# Fitting a minibinder to SoxS, side by side chain

The target was the regulatory protein SoxS from Hafniaceae, or possibly one domain of it: MKREKCVIQSFPAVIDWINENIHQGINAADVIRISGYSRSYFLREFQLHHGVSVSSFIKTTRLKASAQKLISTELKIFEVAQEMGFPSQSTFCQIFKGYFNMSPTEFRYRSMRPTML

The starting design was a 71-residue minibinder: MSERERRRKLERYFFIALVFYVAEGGDIDDVEGFRAYLRRYLRNQGFPIDDPEEFDRLYRRAKELFRRRRA

The two are predicted to dock like this:
Amino acid sequence: MKREKCVIQSFPAVIDWINENIHQGINAADVIRISGYSRSYFLREFQLHHGVSVSSFIKTTRLKASAQKLISTELKIFEVAQEMGFPSQSTFCQIFKGYFNMSPTEFRYRSMRPTML
Amino acid sequence: MSERERRRKLERYFFIALVFYVAEGGDIDDVEGFRAYLRRYLRNQGFPIDDPEEFDRLYRRAKELFRRRRA
Repeated sequence: MKREKCVIQSFPAVIDWINENIHQGINAADVIRISGYSRSYFLREFQLHHGVSVSSFIKTTRLKASAQKLISTELKIFEVAQEMGFPSQSTFCQIFKGYFNMSPTEFRYRSMRPTML
Repeated sequence: MSERERRRKLERYFFIALVFYVAEGGDIDDVEGFRAYLRRYLRNQGFPIDDPEEFDRLYRRAKELFRRRRA
């Protein structure tokens, strides 16, 4: 019987894991479990080192990944929202605009074509 | 990958990085602040920029795109 255990021993590795798995609906509990630290120690040390909660970091990471998907694919806005785990296009647009101060449609528009040839 | 295709990818990456930088409280006109931010961002994306003139051109283009409004 073969059993593999992956324990992340450093906070840079935790950040890498979050970025690599953001498309899989991960949450703070998943990150704490993978980190190998106690919940209280992880939450305190993460906040101290990054200045934000791990939950907030996951949320912004999901938004940044959504922005990259908007420019790297031809998916419709609702498809990006669905693939990134948002409950609706309306919610996605609200949260995206609140963070980036532009809508997903506007973000894509500004990114798609250089002003020059 | 063609030079035109490379340039388009870099322009998009600079634009995204600039949008992220400003969203995190960065000053869009602080070129050294953006350079430091971009160094961290590009490390994760695998596109190093070694030419100062290319950097300056891409940065100016990104600011132009950031300020562009839909008609």

The site was a largely hydrophobic patch formed by the target's Ala67, Ile71, Tyr99, Phe100, Met102 and Phe107, bordered by polar residues such as Lys64, Gln68 and Arg110. The binder laid its first helix across it, with further contacts from the second and third.

All structures and changes in binding described here came from computation, not experiment. Each candidate was made from, and compared with, the template, meaning the leading design at that point.

## Helix 1 near the target's Ile71

R12V, in the binder's first helix, underperformed the starting design by a wide margin in silico. Arg12 had rested against the target's Ile71. Valine kept that contact and added Ser111 and Pro114, but the binder moved, and its Phe15 left the target's Arg110 and Ser111. The short, branched side chain may have favored a poorer seating.

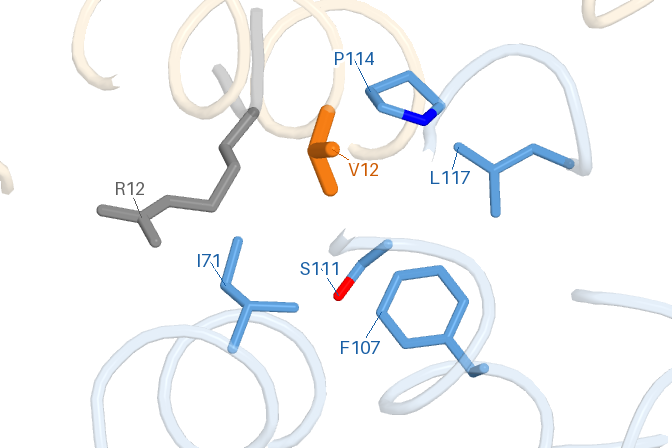
R12V beside the target's Ile71, Ser111 and Pro114, with the old side chain in gray, the new one in orange and target residues in blue. Throughout, dashed lines are the polar contacts of just the one model drawn; only those that persist from model to model count as bonds in the text.

I16A, one turn along, came out ahead in the prediction and became the template. Isoleucine had leaned on the target's Ile71, whereas alanine met Phe107. The binder's Arg12 also reached the target's Ser111 and Met112, and its Tyr13 reached Gln68. Trimming the side chain probably let the helix settle more comfortably.

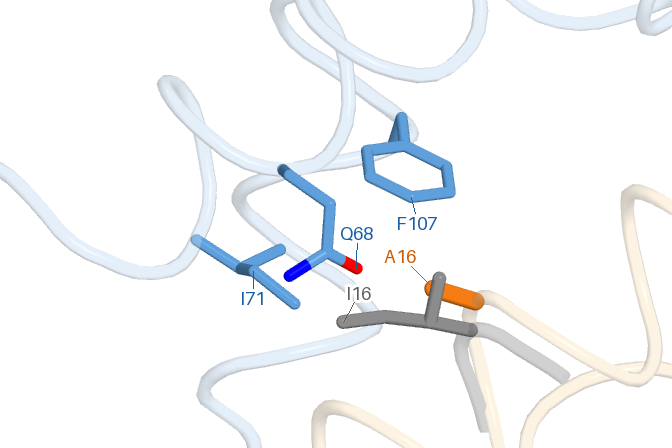
I16A with the target's Gln68, Ile71 and Phe107.

A16W fell far behind the new template in the prediction. With tryptophan replacing the methyl group that had touched the target's Phe107, the complex could not be modelled reliably. A space that suited alanine better than isoleucine plausibly had no room for a double ring.

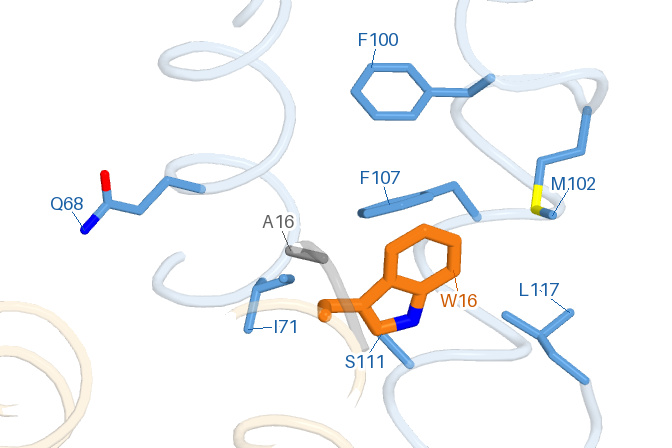
A16W among the target's Ile71, Phe100, Met102 and Phe107.

## Along the face of helix 1

V19L underperformed in silico. Leucine touched the same target residues as valine, Phe100, Met102 and Phe107, but contacts disappeared elsewhere, including the hydrogen bond from the binder's Tyr41 to the target's Gln68. The extra carbon may have nudged the helix out of a snug fit.

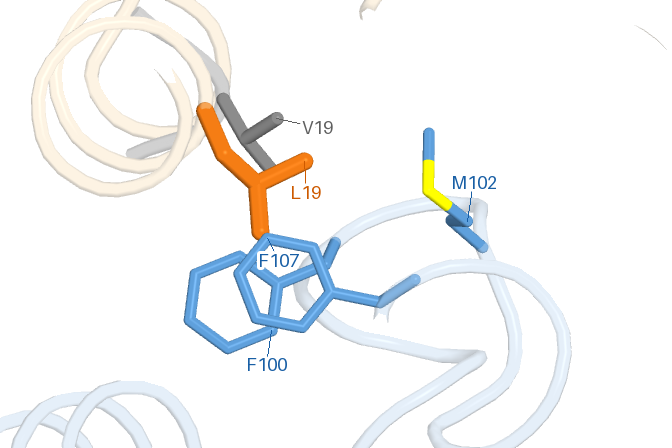
V19L against the target's Phe100, Met102 and Phe107.

E24D, toward the end of the helix, left predicted binding about level, so Glu24 stayed. The shorter aspartate preserved the salt bridge to the target's Lys64 and added a hydrogen bond to Tyr99, while the binder's Ala16 lost touch with Phe107. Either acid seemed able to serve the lysine.

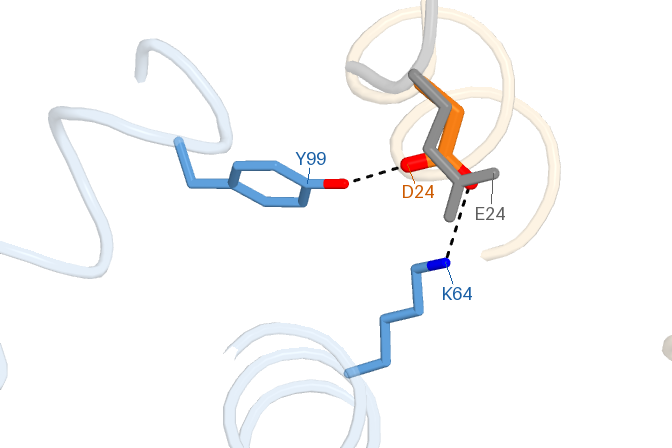
E24D near the target's Lys64 and Tyr99.

With F20I, the candidate came out behind in the prediction. The binder's Phe20 had lain against the target's Lys64, Ala67 and Phe100, and isoleucine no longer reached Ala67. Although still hydrophobic, it probably filled this space less well than a flat ring.

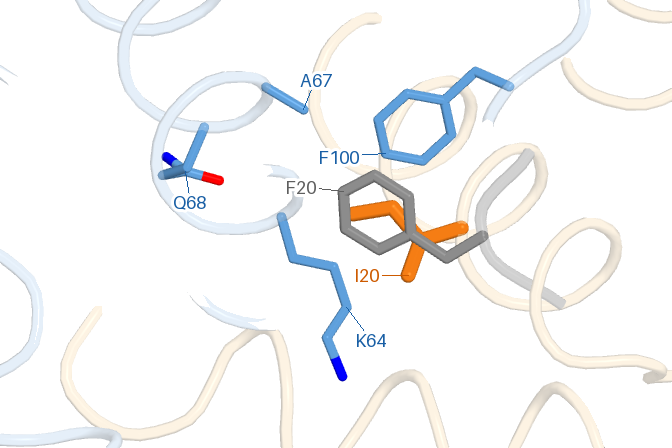
F20I with the target's Lys64, Ala67, Gln68 and Phe100.

## The tip of helix 3

R70K, near the binder's C terminus, made no real difference in silico and was not kept. Arg70 had no persistent partner in the template, and lysine only grazed the target's Arg110. The replacement preserved the positive charge at a position that apparently contributed little.

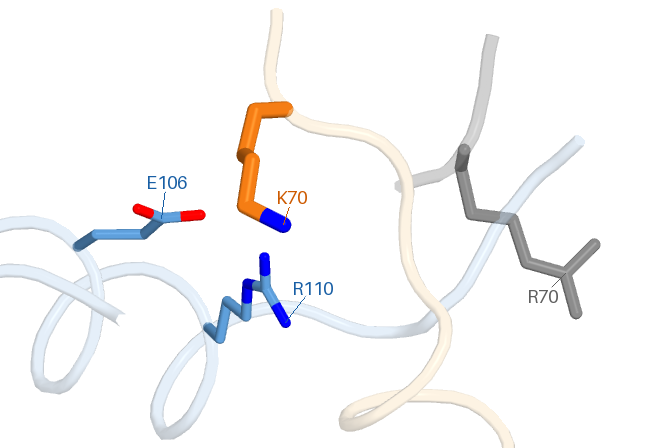
R70K near the target's Glu106 and Arg110, with the old binder laid onto the new pose.

## Helix 1 and the target's aromatic residues

A23M underperformed badly in silico. The binder's Ala23 had nestled against both Tyr99 and Phe100 of the target, but methionine kept only Tyr99, and the binder's Val19 lost the target's Met102. A long side chain here likely propped the helix away from the surface.

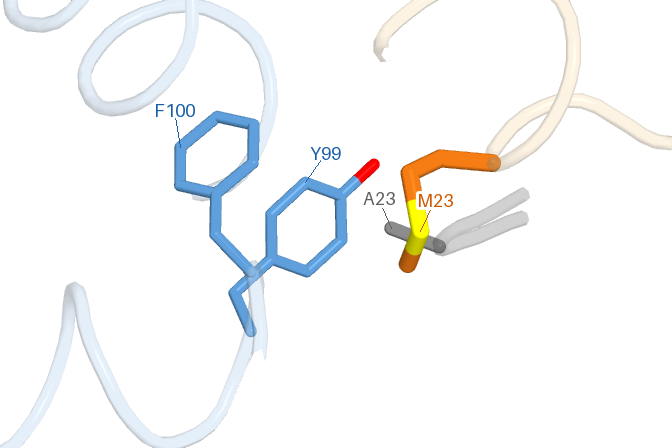
A23M beside the target's Tyr99 and Phe100.

The prediction put F15H far behind the template. In helix 1, Phe15 had covered the target's Met102, Phe107, Arg110 and Ser111. Histidine retained the polar pair and hydrogen-bonded to Ser111, but gave up Met102 and Phe107. The new bond was apparently poor compensation for that hydrophobic contact.

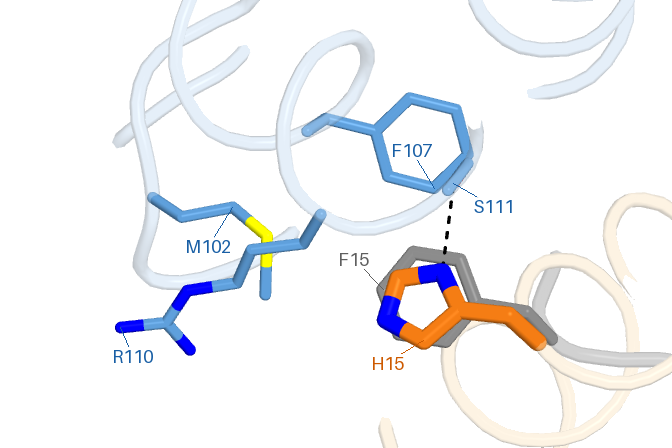
F15H with the target's Met102, Phe107, Arg110 and Ser111.

## The loop after helix 2

R43K, in a binder loop, performed much like the template in silico and was set aside. Arginine had formed a salt bridge with the target's Asp16, while lysine found no lasting partner. That bridge, away from the main patch, seems to have been worth little.

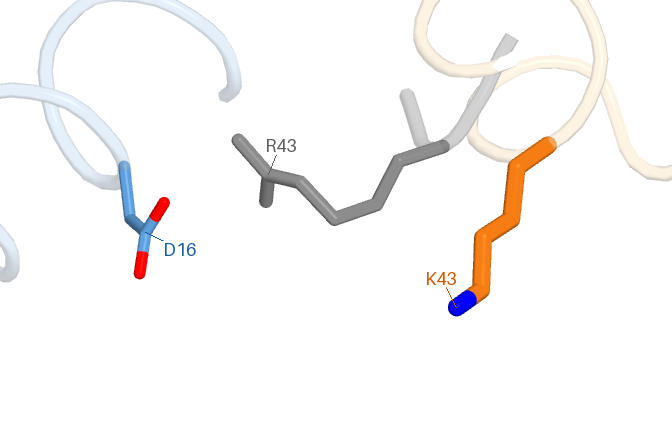
R43K near the target's Asp16.

## Helix 1 facing the target's Ala67 and Gln68

F20L came out far behind in the prediction. The phenylalanine's contacts with the target's Lys64, Ala67 and Phe100 gave way to a model too uncertain to interpret. Together with the isoleucine result, this suggested that hydrophobicity alone was insufficient, and that size and shape mattered too.

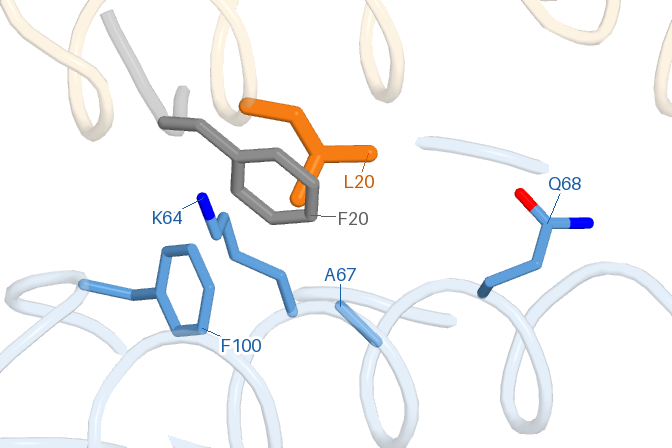
F20L with the target's Lys64, Ala67, Gln68 and Phe100.

Y13S, earlier in the helix, roughly tied with the template in silico, which kept its tyrosine. That ring had rested on the target's Gln68 and Ile71, whereas serine merely brushed Ile71. Losing so much side chain at no clear cost suggested a peripheral role.

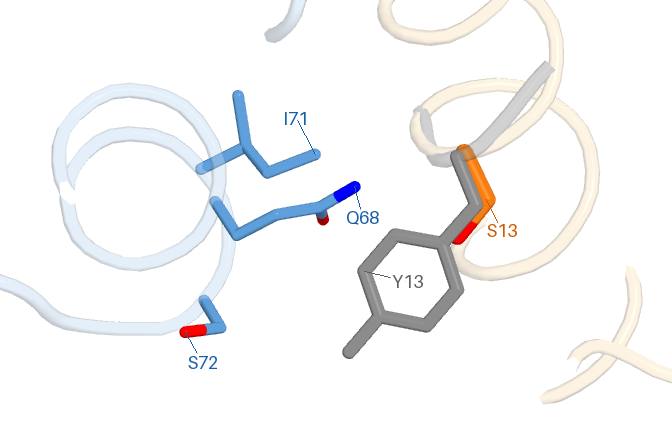
Y13S beside the target's Gln68, Ile71 and Ser72.

## Helix 3 and the target's arginines

For L65E, the prediction was essentially unchanged, and Leu65 remained. Leucine had touched the target's Arg113. Glutamate formed salt bridges with both Arg110 and Arg113, plus a backbone hydrogen bond to Arg110. Meanwhile, the binder's Arg12 and Tyr13 lost contacts, and its Arg70 came near the like-charged Arg110. These changes may have offset the favorable charge pairing.

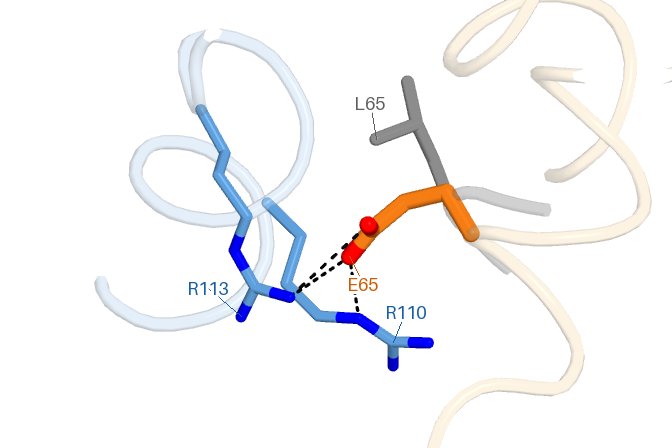
L65E with the target's Arg110 and Arg113.

## The middle of helix 1

F20H heavily underperformed in silico. Where phenylalanine had sat against the target's Lys64, Ala67 and Phe100, histidine yielded no trustworthy arrangement. Its ring is flat but smaller and more polar. All the replacements tried here were consistent with a need for a large, nonpolar ring.

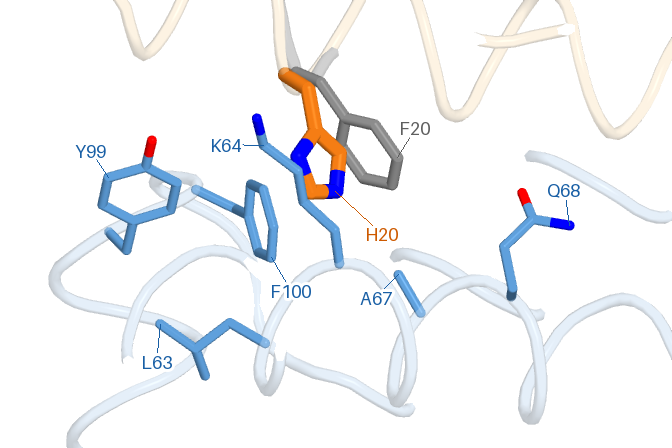
F20H near the target's Lys64, Ala67 and Phe100, with the variant laid onto the earlier design's pose.

## Around the rim of the site

N44R, in the loop after helix 2, came out neither ahead nor behind in the prediction and was dropped. Neither asparagine nor arginine engaged the target consistently, so the added length and charge seemingly had nothing to work with.

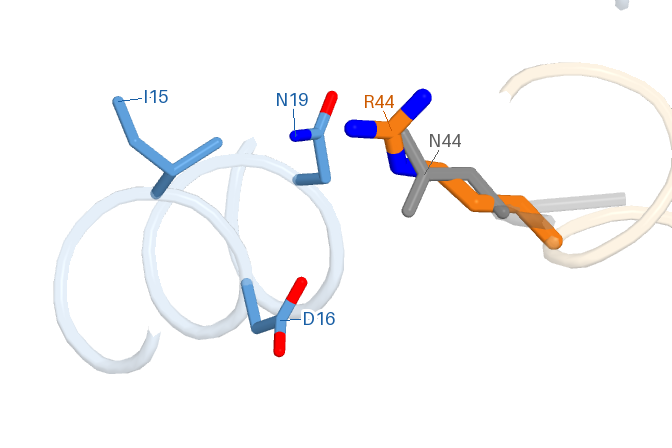
N44R near the target's Ile15, Asp16 and Asn19.

Y13W, in helix 1, kept pace with the template in silico without displacing it. Tryptophan only skimmed the target's Gln68 and Ile71, where tyrosine had made fuller contact. With serine tolerated too, this position appeared largely indifferent to size.

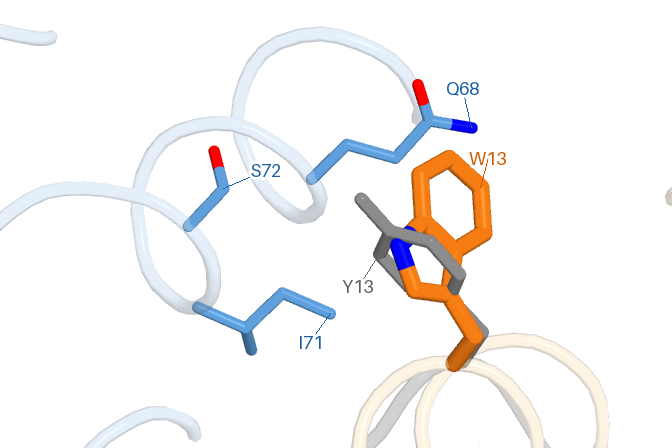
Y13W beside the target's Gln68, Ile71 and Ser72.

Y41H, in helix 2, also finished about even in the prediction, so Tyr41 stayed. The shorter histidine lost the hydrogen bond to the target's Gln68, while the binder's Phe20 gained contact with that glutamine. The bond appeared dispensable in this template.

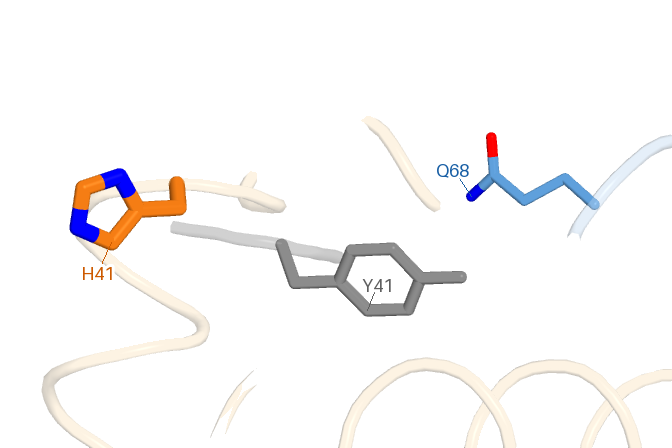
Y41H with the target's Gln68.

## Helix 1 between the target's Ile71 and Phe107

R12L outperformed the template in silico and was carried forward. Arginine had hydrogen-bonded to the backbone of the target's Ile71 and touched Ile71, Ser111 and Met112. Leucine instead lodged between Ile71 and Phe107. The binder repositioned, bringing its Phe15 and Ala16 onto the target's Phe100, while Phe15 left Arg110 and Ser111.

Leucine probably suited this hydrophobic surface better than a charged side chain did, and had reach that valine lacked. Valine was tried with Ile16 still present, however, so the two replacements were not directly comparable.

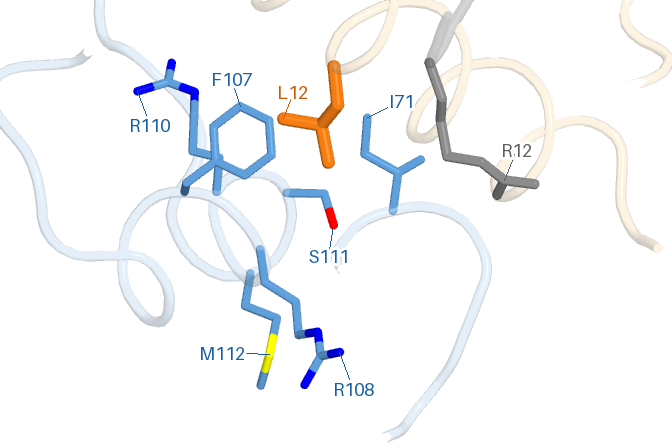
R12L among the target's Ile71, Phe107, Ser111 and Met112.

## What SoxS wants from a binder

The best design overall carried R12L + I16A. It came out far ahead of the start in the prediction, with a confidently modelled interface.

Its sequence was: MSERERRRKLELYFFAALVFYVAEGGDIDDVEGFRAYLRRYLRNQGFPIDDPEEFDRLYRRAKELFRRRRA

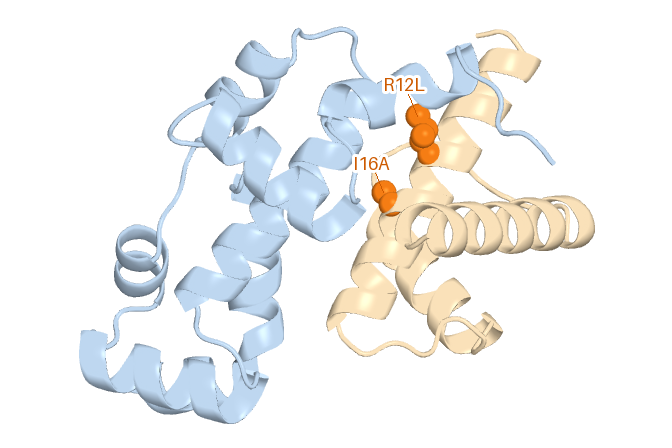
The whole final complex, with the target in pale blue, the binder in pale orange and the side chains that differ from the start as orange spheres.

The predictions favored an interface carried by the hydrophobic face of binder helix 1. In the final model, Leu12 spanned the target's Ile71 and Phe107. Phe15 supplied a nonpolar ring for the target's Phe100, Met102 and Phe107, and Phe20 another for Leu63, Lys64, Tyr99 and Phe100. Around these rings, small residues did best: alanine at binder positions 16 and 23, and valine at 19.

Either acid at binder position 24 paired with the target's Lys64. Positions 13, 41, 43, 44, 65 and 70 tolerated the replacements tried, though all were tested before R12L repositioned the binder, and extra salt bridges at the edge brought no predicted gain.

The predictions argued against added bulk at binder positions 16, 19 and 23, histidine in place of either key phenylalanine, branched aliphatic residues at 20, and valine at 12, at least alongside Ile16. They favored large hydrophobic side chains where the target left room, and small ones where the helix had to lie close.